# Reading an antibody interface on HspQ

The surface this antibody Fv covers on the bacterial heat shock protein HspQ is made mostly of strands and loops, with charged side chains scattered among nonpolar ones.

Target sequence: MIFHLGQIVEHVRFGYRGVVYHCDEEFSLTEEWYDEMAKSKPPKNKPWYGVLVHGSNSATYVAQRHLTLSRNKSRIEHPDVVYYFDEFDGFEYRPRQLN

Starting design: VH: QVQLQQSDAELVKPGASVKISCKASGYSFTSDAYHWAKQKPEQGLEWIGYIDPKGGVTKYNEKFKGKATLTADKSSSTAYMQLNSLTSEDSAVYFCKRLESDHWGQGTTLTVSS VL: DIQMTQSPASLSVSVGETVTITCRASENIGKFVAWYQQKQGKSPQLLVYAVSDLADGVPSRFSGSGSGTQYSLKINSLQSEDFGSYYCQHQEDNRWTFGGGTRLEIK

Computed backbone of the complex, before any changes:
């Protein structure tokens, strides 16, 4: 896996940025989802990431090859950031620790 | 089938306002956000901004603040762009596009003429 | 903000020739470059993203290249269906900027 929780990433095809809130070593959704949503057919046997999309209320599920680190490290505007993260150090978020 | 259907061409007088619509079908409207862009004849597109209909969040190109207002109606699965105080410089084709996919509306031609 | 300067503004070329369209960014924009084709009266169609990645269904005669501030779209063995307008685009951080375009005419 190239990315970890709390990293600010950019989608290289659609040009949005966001924060990684979930990491899978391999594709973990249904075959139906893949056929409908992953039209470029990215490898299922490589990492996939959940991303909270900046400036929106949406989250995406993105193959590793479509992500890169964002050059803009400013905070992500998304209502669920506070649900997943408890600190921001100026370039990435710290995952929230549950008791 | 995923589709973005924009409203018909408009012919309006200077000083008026217009509201262009972009109706989504074939997917959940609130699962995405929507860019708007302006294209004058034989020129590149200018980014106006986008709207996320789920929370009503908008972002604008500074150039279009005060000119354009983006709204969305979840019940009709429709994004809207209102353009105010129209002048001939606003005559263009306007497109909507999904933020998280390659789907575009067909474009709406606006002609501002006295 | 970032400006994209595209050249040439127009080209008139024959079927079978190779063309190169260039785009200069006002600052280093890394991998955040796309190329679009637009037919008259239609919405733009993505050809290339992330500098050199072809969009689905785009023929291999199209290729993108570049880095830093200089980027190119190359069309090998031009076909009659390739006429139209071409635009480079910088898209990053939920925003985009298009170049001024290149009108490609087939003679």
């Amino acid at each position: 896996m190239i990315f970890h929780l709390g990293q600010i990433v950019e989608h290289v095809r659609f040009g949005y940025r966001g924060v990684v809130y979930h990491c899978d070593e391999e594709f973990s959704l249904t075959e139906e989802w893949y056929d409908e949503m992953a039209k470029s057919k990215p490898p299922k046997n490589k990492p996939w990431y959940g991303v909270l999309v900046h400036g929106s209320n949406s989250a995406t599920y993105v193959a590793q090859r479509h992500l890169t680190l964002s050059r803009n490290k400013s905070r992500i505007e998304h209502p669920d950031v506070v649900y997943y993260f408890d600190e921001f150090d100026g370039f990435e978020y710290r995952p929230r620790q549950l008791n | 089938q995923v589709q973005l259907q924009q409203s018909d061409a408009e012919l309006v007088k200077p000083g008026a306002s217009v509201k262009i619509s972009c109706k989504a079908s074939g997917y959940s409207f609130t699962s995405d956000a929507y860019h708007w862009a302006k294209q004058k004849p034989e020129q590149g597109l200018e980014w106006i901004g986008y709207i996320d209909p789920k929370g009503g969040v908008t972002k604008y190109n500074e150039k279009f603040k005060g000119k354009a207002t983006l709204t969305a109606d979840k019940s009709s699965s429709t994004a809207y762009m209102q353009l105010n105080s129209l002048t001939s410089e606003d005559s263009a084709v306007y497109f909507c596009k999904r933020l998280e996919s390659d789907h575009w509306g067909q474009g709406t031609t606006l002609t501002v003429s006295s | 903000d970032i400006q994209m300067t595209q050249s040439p503004a127009s080209l008139s070329v024959s079927v079978g020739e190779t063309v190169t369209i260039t785009c200069r960014a006002s600052e280093n924009i890394g991998k955040f470059v796309a190329w679009y084709q637009q037919k008259q009266g239609k919405s733009p169609q993505l050809l290339v993203y992330a500098v050199s990645d072809l969009a689905d269904g785009v023929p291999s005669r199209f290729s993108g290249s570049g880095s830093g501030t200089q980027y190119s779209l190359k069309i090998n063995s031009l076909q009659s269906e390739d006429f139209g307008s071409y635009y480079c685009q910088h898209q990053e951080d939920n925003r985009w900027t298009f170049g001024g375009g290149t009108r490609l005419e087939i003679k």

In the starting model, the light chain lies over the target's Glu10 to Arg17 and reaches Arg71 and Asn72. The heavy chain covers Tyr16 and part of the stretch from Gly55 to Thr60. The structures, and the effect of every mutation, come from computer prediction and not from measurement.

Binder residues carry the prefix H: or L: for the heavy or light chain, and target residues carry none. Numbering runs sequentially along each chain and follows no antibody scheme. Each variant is built on and compared with the template, the best design so far.

## 1. L:Y49H/L:D93T

Problem: What happens when a framework tyrosine becomes histidine and a CDR-L3 aspartate becomes threonine?

Solution: The variant ranks far lower, and no reliable binding mode emerges. In the template, L:Tyr49 rests on Val12 and Arg13, while L:Asp93 forms a salt bridge with Arg17 and hydrogen bonds to Glu10, Gly15 and Asn72. Histidine offers a smaller ring and threonine has no charge, so either mutation could be responsible.

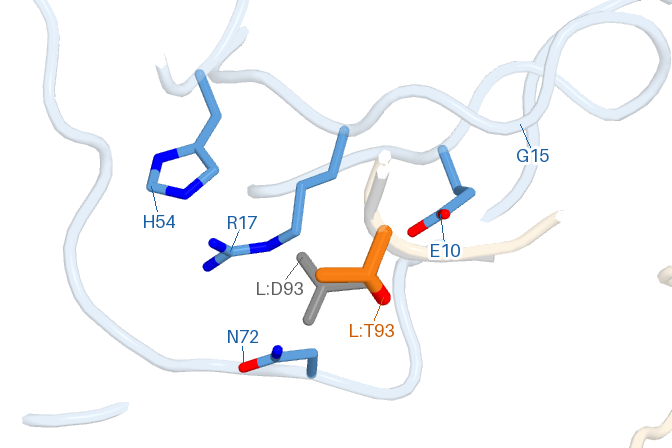
L:D93T near Glu10, Gly15, Arg17, His54 and Asn72, with the old side chain gray, the new one orange and target residues blue. In every panel, a dashed line is a polar contact in that particular model; some don't hold up in repeat predictions, and the text doesn't count them.

## 2. L:E92M

Problem: Can methionine stand in for this CDR-L3 glutamate?

Solution: Predicted binding is much weaker. L:Glu92 sits close to the like-charged Glu10 but forms a salt bridge with Arg71. Methionine lies against Glu10 and gives up that bridge, and L:Phe32 loses Arg71 too. The attraction apparently matters more than the repulsion.

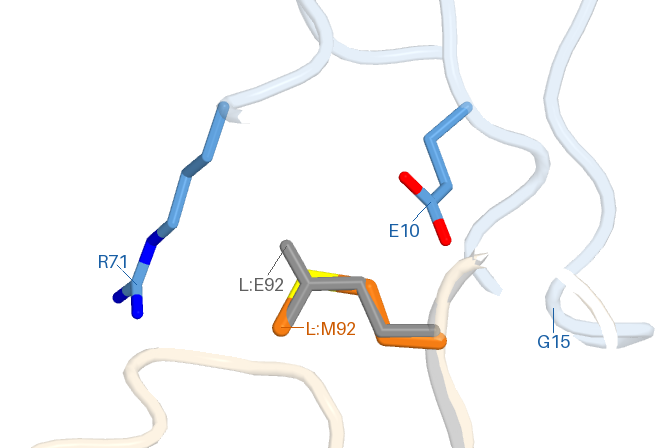
L:E92M with Glu10, Gly15 and Arg71.

## 3. L:N28E

Problem: How does a longer, acidic side chain fare in CDR-L1?

Solution: It is disfavored by the calculation. Both residues hydrogen-bond to Arg71 through their backbone, so the charge earns no new partner. Elsewhere, L:Asn94 loses its bonds to the backbone of Arg17 and His54, and H:Glu100 its bond to Ser58, which suggests a small shift in the fit.

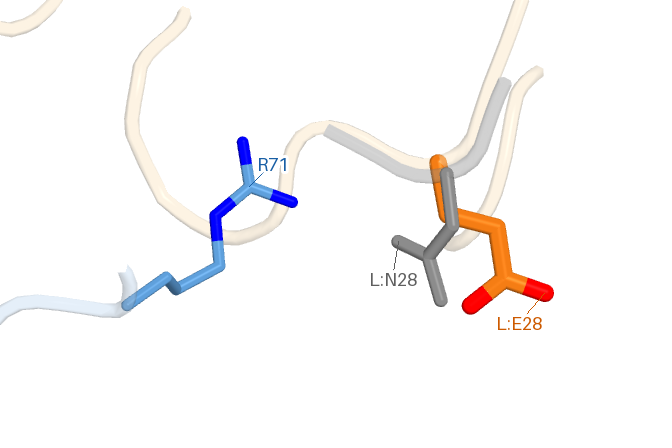
L:N28E beside Arg71.

## 4. L:E92H

Problem: What does histidine, a polar ring, do in place of L:Glu92?

Solution: Predicted affinity falls sharply. Histidine hydrogen-bonds to Glu10 and touches Arg71, but the salt bridge is gone, as is the distant one between H:Lys59 and Glu77. Being near the arginine seems a poor substitute for pairing with its charge.

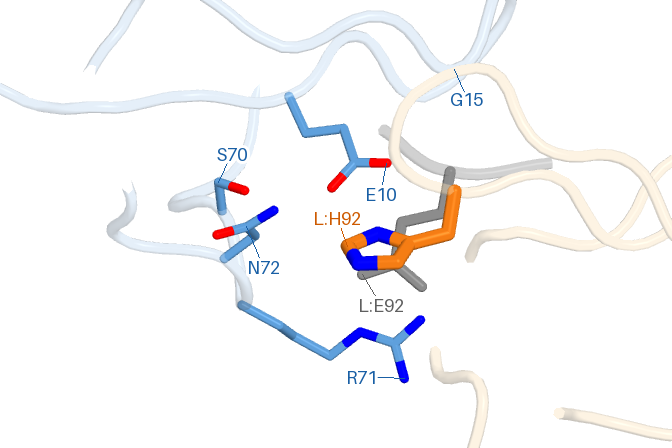
L:E92H among Glu10, Gly15, Ser70, Arg71 and Asn72.

## 5. H:E100L

Problem: What follows from trading a CDR-H3 glutamate for leucine?

Solution: Predicted binding is stronger, and this variant becomes the template. The glutamate lies against Tyr16 and Thr60 and hydrogen-bonds to Ser58. Leucine keeps the packing and adds Val53, while the backbone of H:Ser31 takes over the bond to Ser58. A nonpolar side chain probably suits this patch because it avoids the cost of stripping water from a charge.

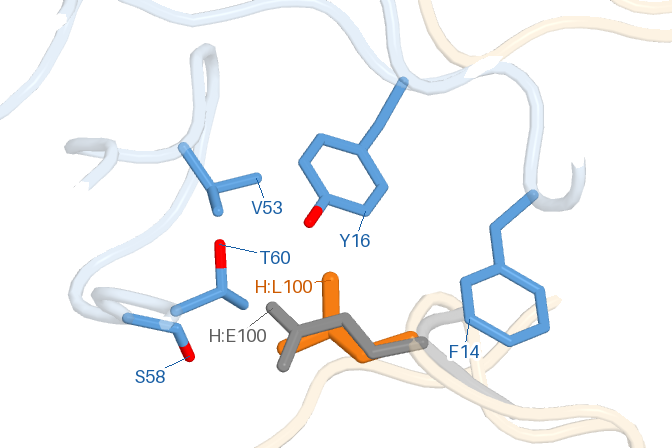
H:E100L with Phe14, Tyr16, Val53, Ser58 and Thr60.

## 6. L:E92V

Problem: How does a short, branched side chain do at L:Glu92?

Solution: This variant ranks lower. Like methionine, valine touches Glu10 and cannot pair with Arg71. L:Phe32 again loses the arginine, and its new contact with Val12 does not appear to compensate.

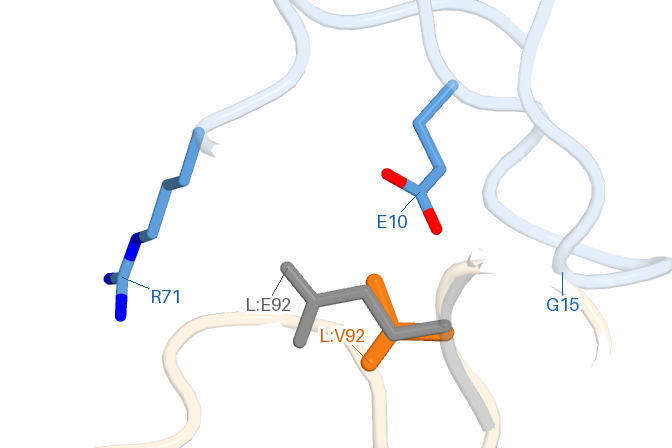
L:E92V with Glu10, Gly15 and Arg71.

## 7. H:G55N/L:D56T

Problem: What if CDR-H2 gains an asparagine while CDR-L2 exchanges aspartate for threonine?

Solution: The pair is strongly disfavored by the calculation. H:Asn55 hydrogen-bonds to Asn57, as the glycine backbone does in the template, and L:Thr56 trades contact with Ser40 for a bond to the Lys39 backbone. Yet H:Leu100 loses Val53 and H:Lys59 loses Glu77. Replacing a flexible glycine may strain the loop, but the two mutations cannot be judged separately.

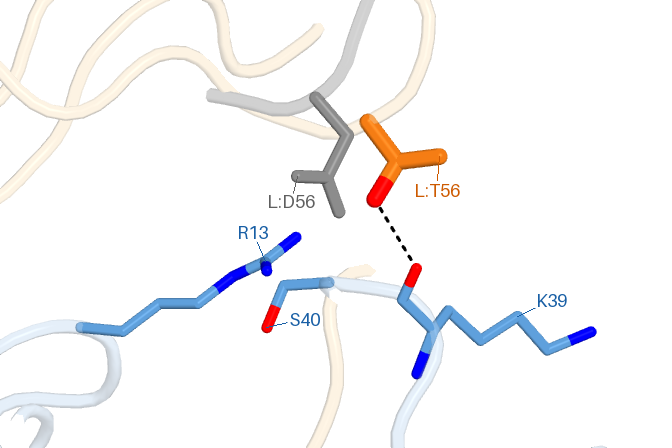
L:D56T near Arg13, Lys39 and Ser40.

## 8. L:Q91G

Problem: What is the effect of removing a CDR-L3 side chain altogether?

Solution: Predicted affinity rises, making this the new template. The glutamine hydrogen-bonds to the Arg13 backbone and lies on Phe14 and Gly15, whereas glycine only grazes Gly15. H:Asp52 gains a bond to Asn57, far away. The local contacts do not explain the gain, though glycine may let the loop settle more comfortably.

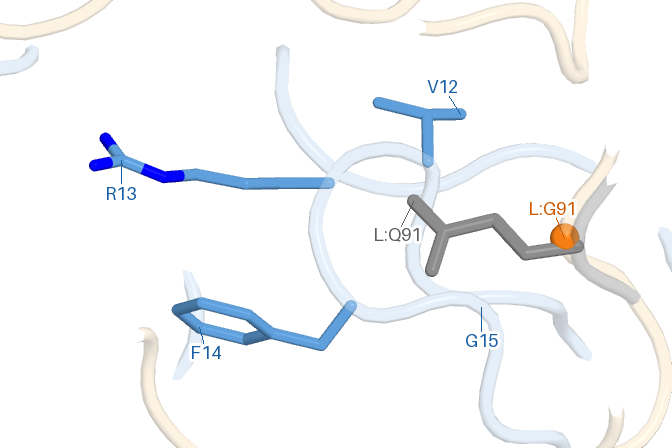
L:Q91G beside Val12, Arg13, Phe14 and Gly15.

## 9. L:Y49Q

Problem: Can glutamine take the place of this framework tyrosine?

Solution: The variant ranks far lower, with no dependable placement on the target. In the template, L:Tyr49 covers Val12, Arg13 and His66 and hydrogen-bonds to the histidine. Glutamine can form hydrogen bonds but lacks the broad, flat ring. With only one mutation here, the result points to the tyrosine itself.

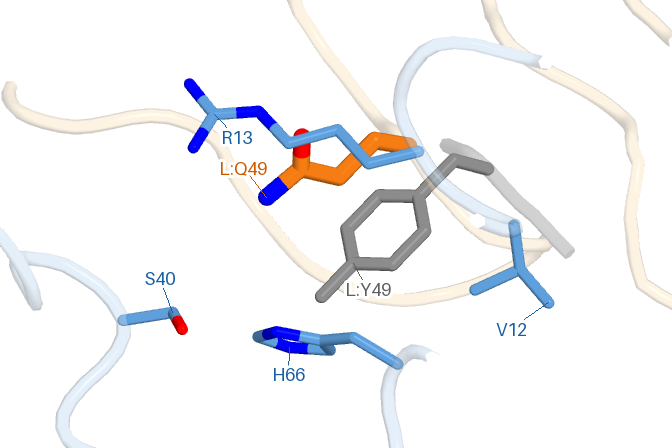
L:Y49Q with Val12, Arg13, Ser40 and His66.

## 10. L:F32H/L:Y49N

Problem: What happens when two light-chain aromatics give way to more polar residues?

Solution: Predicted binding is far weaker, and the pose is again uncertain. The template's L:Phe32 lies against Glu10, Thr68 and Arg71, and L:Tyr49 against Val12, Arg13 and His66. Given variant 9, losing the tyrosine may be explanation enough, so this says little about L:His32.

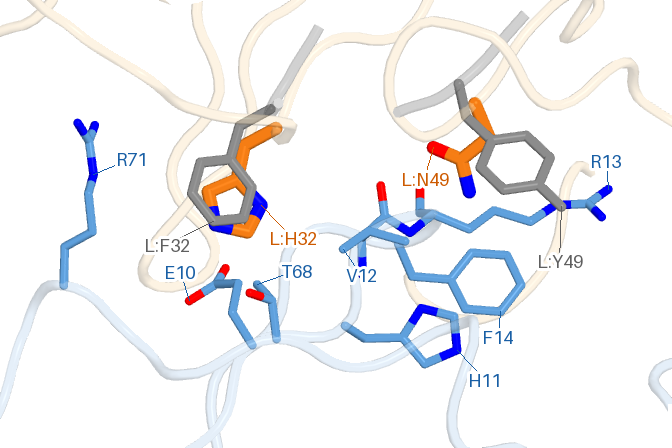
L:F32H/L:Y49N laid onto the template's pose, with Glu10, His11, Val12, Arg13, Phe14, Thr68 and Arg71.

## 11. L:N28D

Problem: What does aspartate, an acid the size of asparagine, do in CDR-L1?

Solution: Predicted affinity is essentially unchanged, and the template stays. The backbone bond to Arg71 persists and no salt bridge appears. Since this acid is tolerated, the trouble with glutamate in variant 3 may be its length more than its charge.

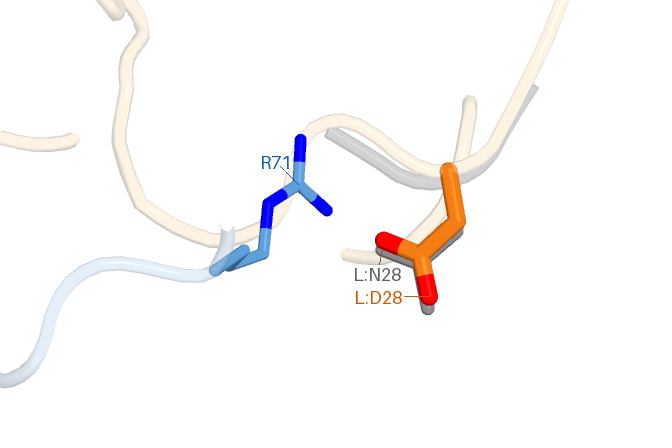
L:N28D beside Arg71.

## 12. H:L100E

Problem: What if glutamate returns to CDR-H3, now that L:Gly91 is present?

Solution: The reversal is disfavored by the calculation. Glutamate regains its bond to Ser58, but the Val53 contact and the bond from H:Ser31 disappear. This mirrors variant 5, so the preference for leucine holds in both backgrounds.

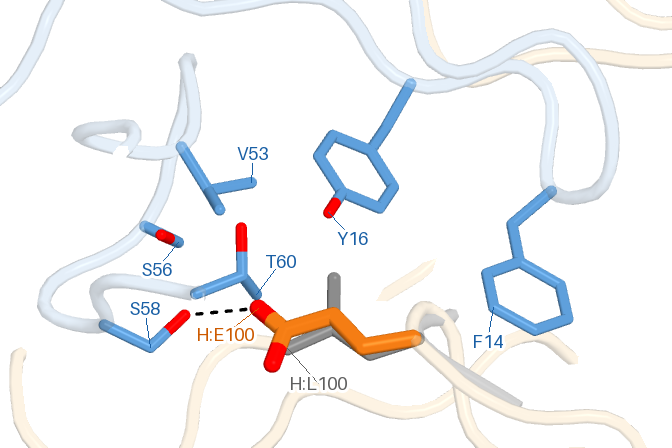
H:L100E with Phe14, Tyr16, Val53, Ser56, Ser58 and Thr60.

## 13. L:F32M/L:D93E

Problem: How does a flexible methionine in CDR-L1 combine with a longer acid in CDR-L3?

Solution: Together they rank lower. L:Met32 touches Val12 in place of Glu10, Thr68 and Arg71, and L:Glu27 picks up a salt bridge with Arg71. L:Glu93 keeps the aspartate's hydrogen bonds, but loses the bridge to Arg17 and brings its charge near Glu10. That lost bridge is a plausible cause, though neither mutation is tested alone.

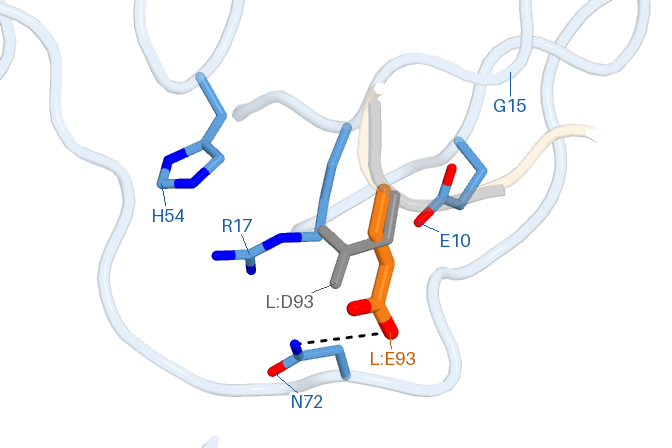
L:D93E among Glu10, Gly15, Arg17, His54 and Asn72.

## 14. H:S101W

Problem: What does tryptophan do in place of a small CDR-H3 serine?

Solution: Predicted affinity drops steeply. Serine only brushes Phe14, while tryptophan reaches out to Met37. Meanwhile, L:Tyr49 stops packing against His66 and H:Asp52 loses a bond to Asn57. The bulky ring may gain its contact by pushing the rest of the interface out of place.

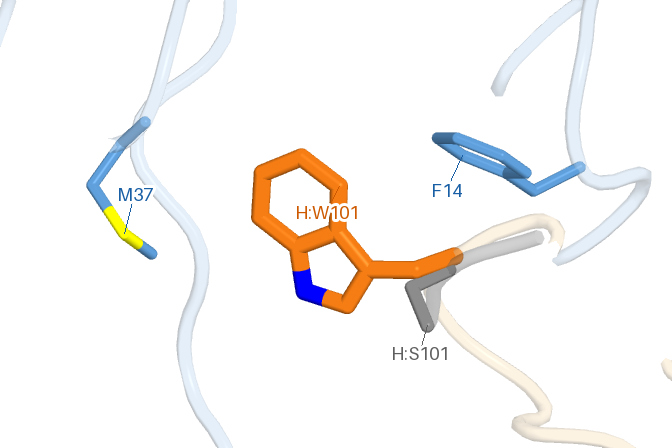
H:S101W with Phe14 and Met37.

## 15. L:E92Y/L:D93T

Problem: Can uncharged, hydroxyl-bearing residues replace the neighboring CDR-L3 acids?

Solution: The calculation strongly disfavors them and finds no convincing pose. Neither residue can reproduce the template's salt bridges, from L:Glu92 to Arg71 and from L:Asp93 to Arg17. This fits the earlier losses at L:Glu92, but leaves the share of each mutation unknown.

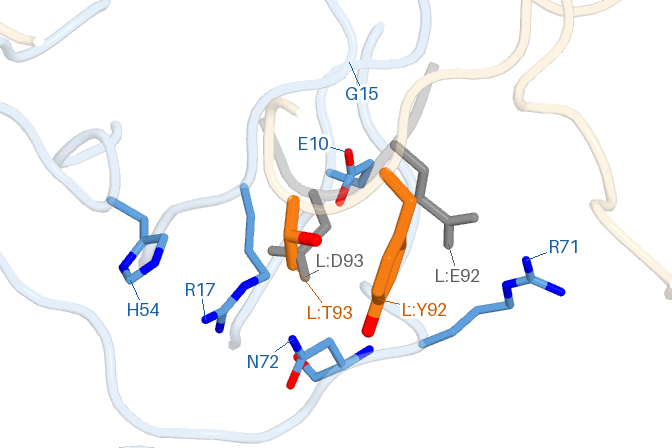
L:E92Y/L:D93T laid onto the template's pose, with Glu10, Gly15, Arg17, His54, Arg71 and Asn72.

## 16. H:D52M

Problem: How does a nonpolar side chain fare in place of this CDR-H2 aspartate?

Solution: Predicted binding is much weaker. H:Asp52 rests on Ser56 and hydrogen-bonds to Asn57, including its backbone. Methionine merely lies against Gly55, and H:Tyr50 loses its bond to that glycine. This polar target loop seems to need a compact hydrogen-bond acceptor opposite it.

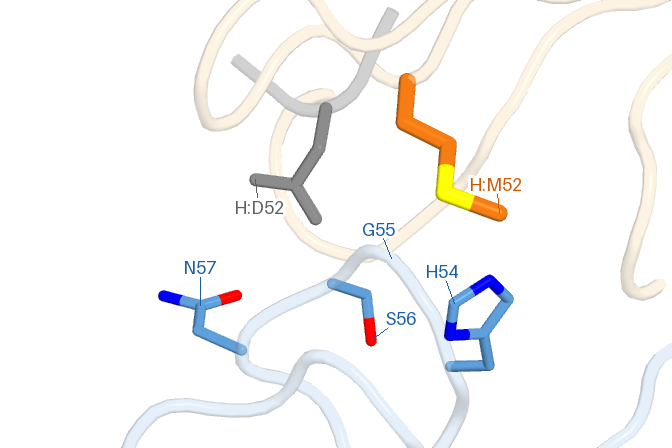
H:D52M beside His54, Gly55, Ser56 and Asn57.

## 17. L:F32L/L:R95K

Problem: What comes of leucine in CDR-L1 together with lysine for arginine in CDR-L3?

Solution: The variant ranks higher and becomes the template. L:Leu32 settles on Val12, a good nonpolar match, and gives up the phenylalanine's contacts with Glu10, Thr68 and Arg71. Arg71 gains a salt bridge from L:Glu27 and packing from L:Glu92. L:Lys95, like the arginine, hardly reaches Gly15.

Variant 13 shows a similar rearrangement, but here L:Asp93 keeps Arg17, even though its charge also comes near Glu10. That may explain the difference, although neither mutation can be credited alone.

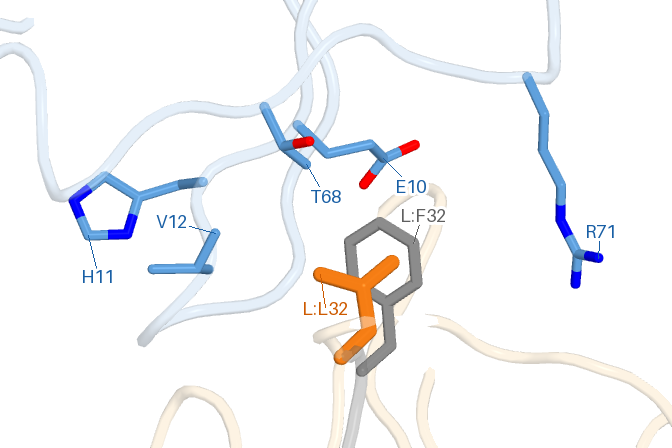
L:F32L with Glu10, His11, Val12, Thr68 and Arg71.

## 18. H:L100K

Problem: What does a positive charge do in place of H:Leu100?

Solution: This variant ranks far lower. Lysine behaves much like glutamate, touching Tyr16 and Thr60 and bonding to Ser58, while the Val53 contact and the bond from H:Ser31 are lost. H:Lys59 also loses Glu77. With both charges disfavored, the site appears to prefer a nonpolar side chain.

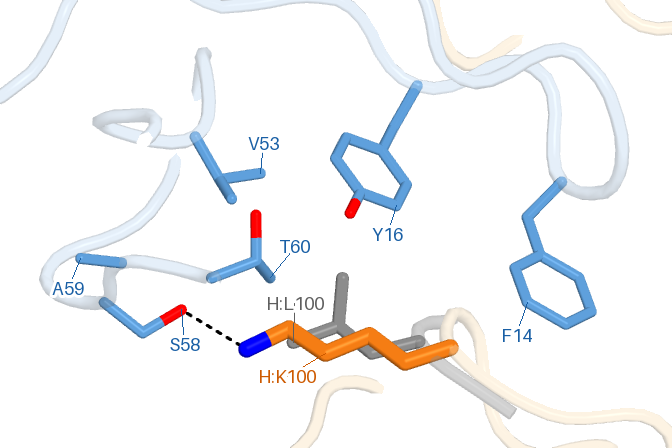
H:L100K with Phe14, Tyr16, Val53, Ser58, Ala59 and Thr60.

## What HspQ asks of a binder

The best design is variant 17, which carries H:E100L/L:F32L/L:Q91G/L:R95K. It ranks far higher than the starting design, and its interface is predicted with confidence.

Final design: VH: QVQLQQSDAELVKPGASVKISCKASGYSFTSDAYHWAKQKPEQGLEWIGYIDPKGGVTKYNEKFKGKATLTADKSSSTAYMQLNSLTSEDSAVYFCKRLLSDHWGQGTTLTVSS VL: DIQMTQSPASLSVSVGETVTITCRASENIGKLVAWYQQKQGKSPQLLVYAVSDLADGVPSRFSGSGSGTQYSLKINSLQSEDFGSYYCQHGEDNKWTFGGGTRLEIK

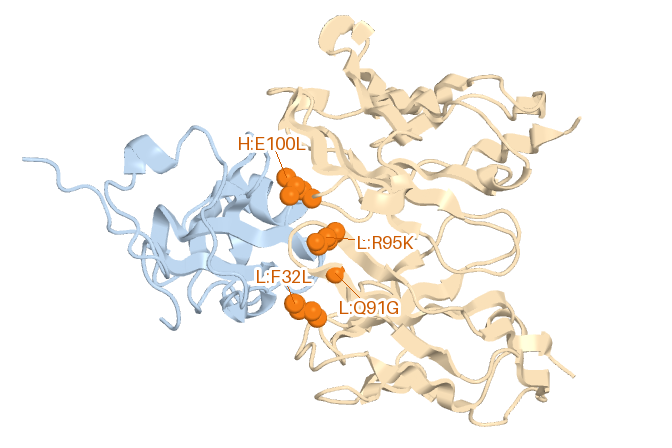
The final complex, with the target pale blue, the binder pale orange and the side chains that differ from the start as orange spheres.

The predictions favor acids facing the target's arginines. L:Glu92 pairs with Arg71, and every replacement tried ranks lower despite the nearby Glu10. L:Asp93 pairs with Arg17 and also looks worth keeping, though it is never mutated alone.

They also favor the aromatic L:Tyr49 against Arg13 and His66, the nonpolar H:Leu100 against Tyr16, Val53 and Thr60, and the short, polar H:Asp52 against Ser56 and Asn57. L:Gly91 is preferred to glutamine for reasons the contacts leave unclear, and L:Leu32 on Val12 is supported only in combination with L:Lys95.

The changes to avoid, according to the calculation, are a charge in place of H:Leu100, a bulky ring at H:Ser101, glutamate at L:Asn28, methionine at H:Asp52, and loss of L:Tyr49 or the CDR-L3 salt bridges. A new contact is no guarantee of stronger predicted binding, so weigh it against what the rest of the interface gives up.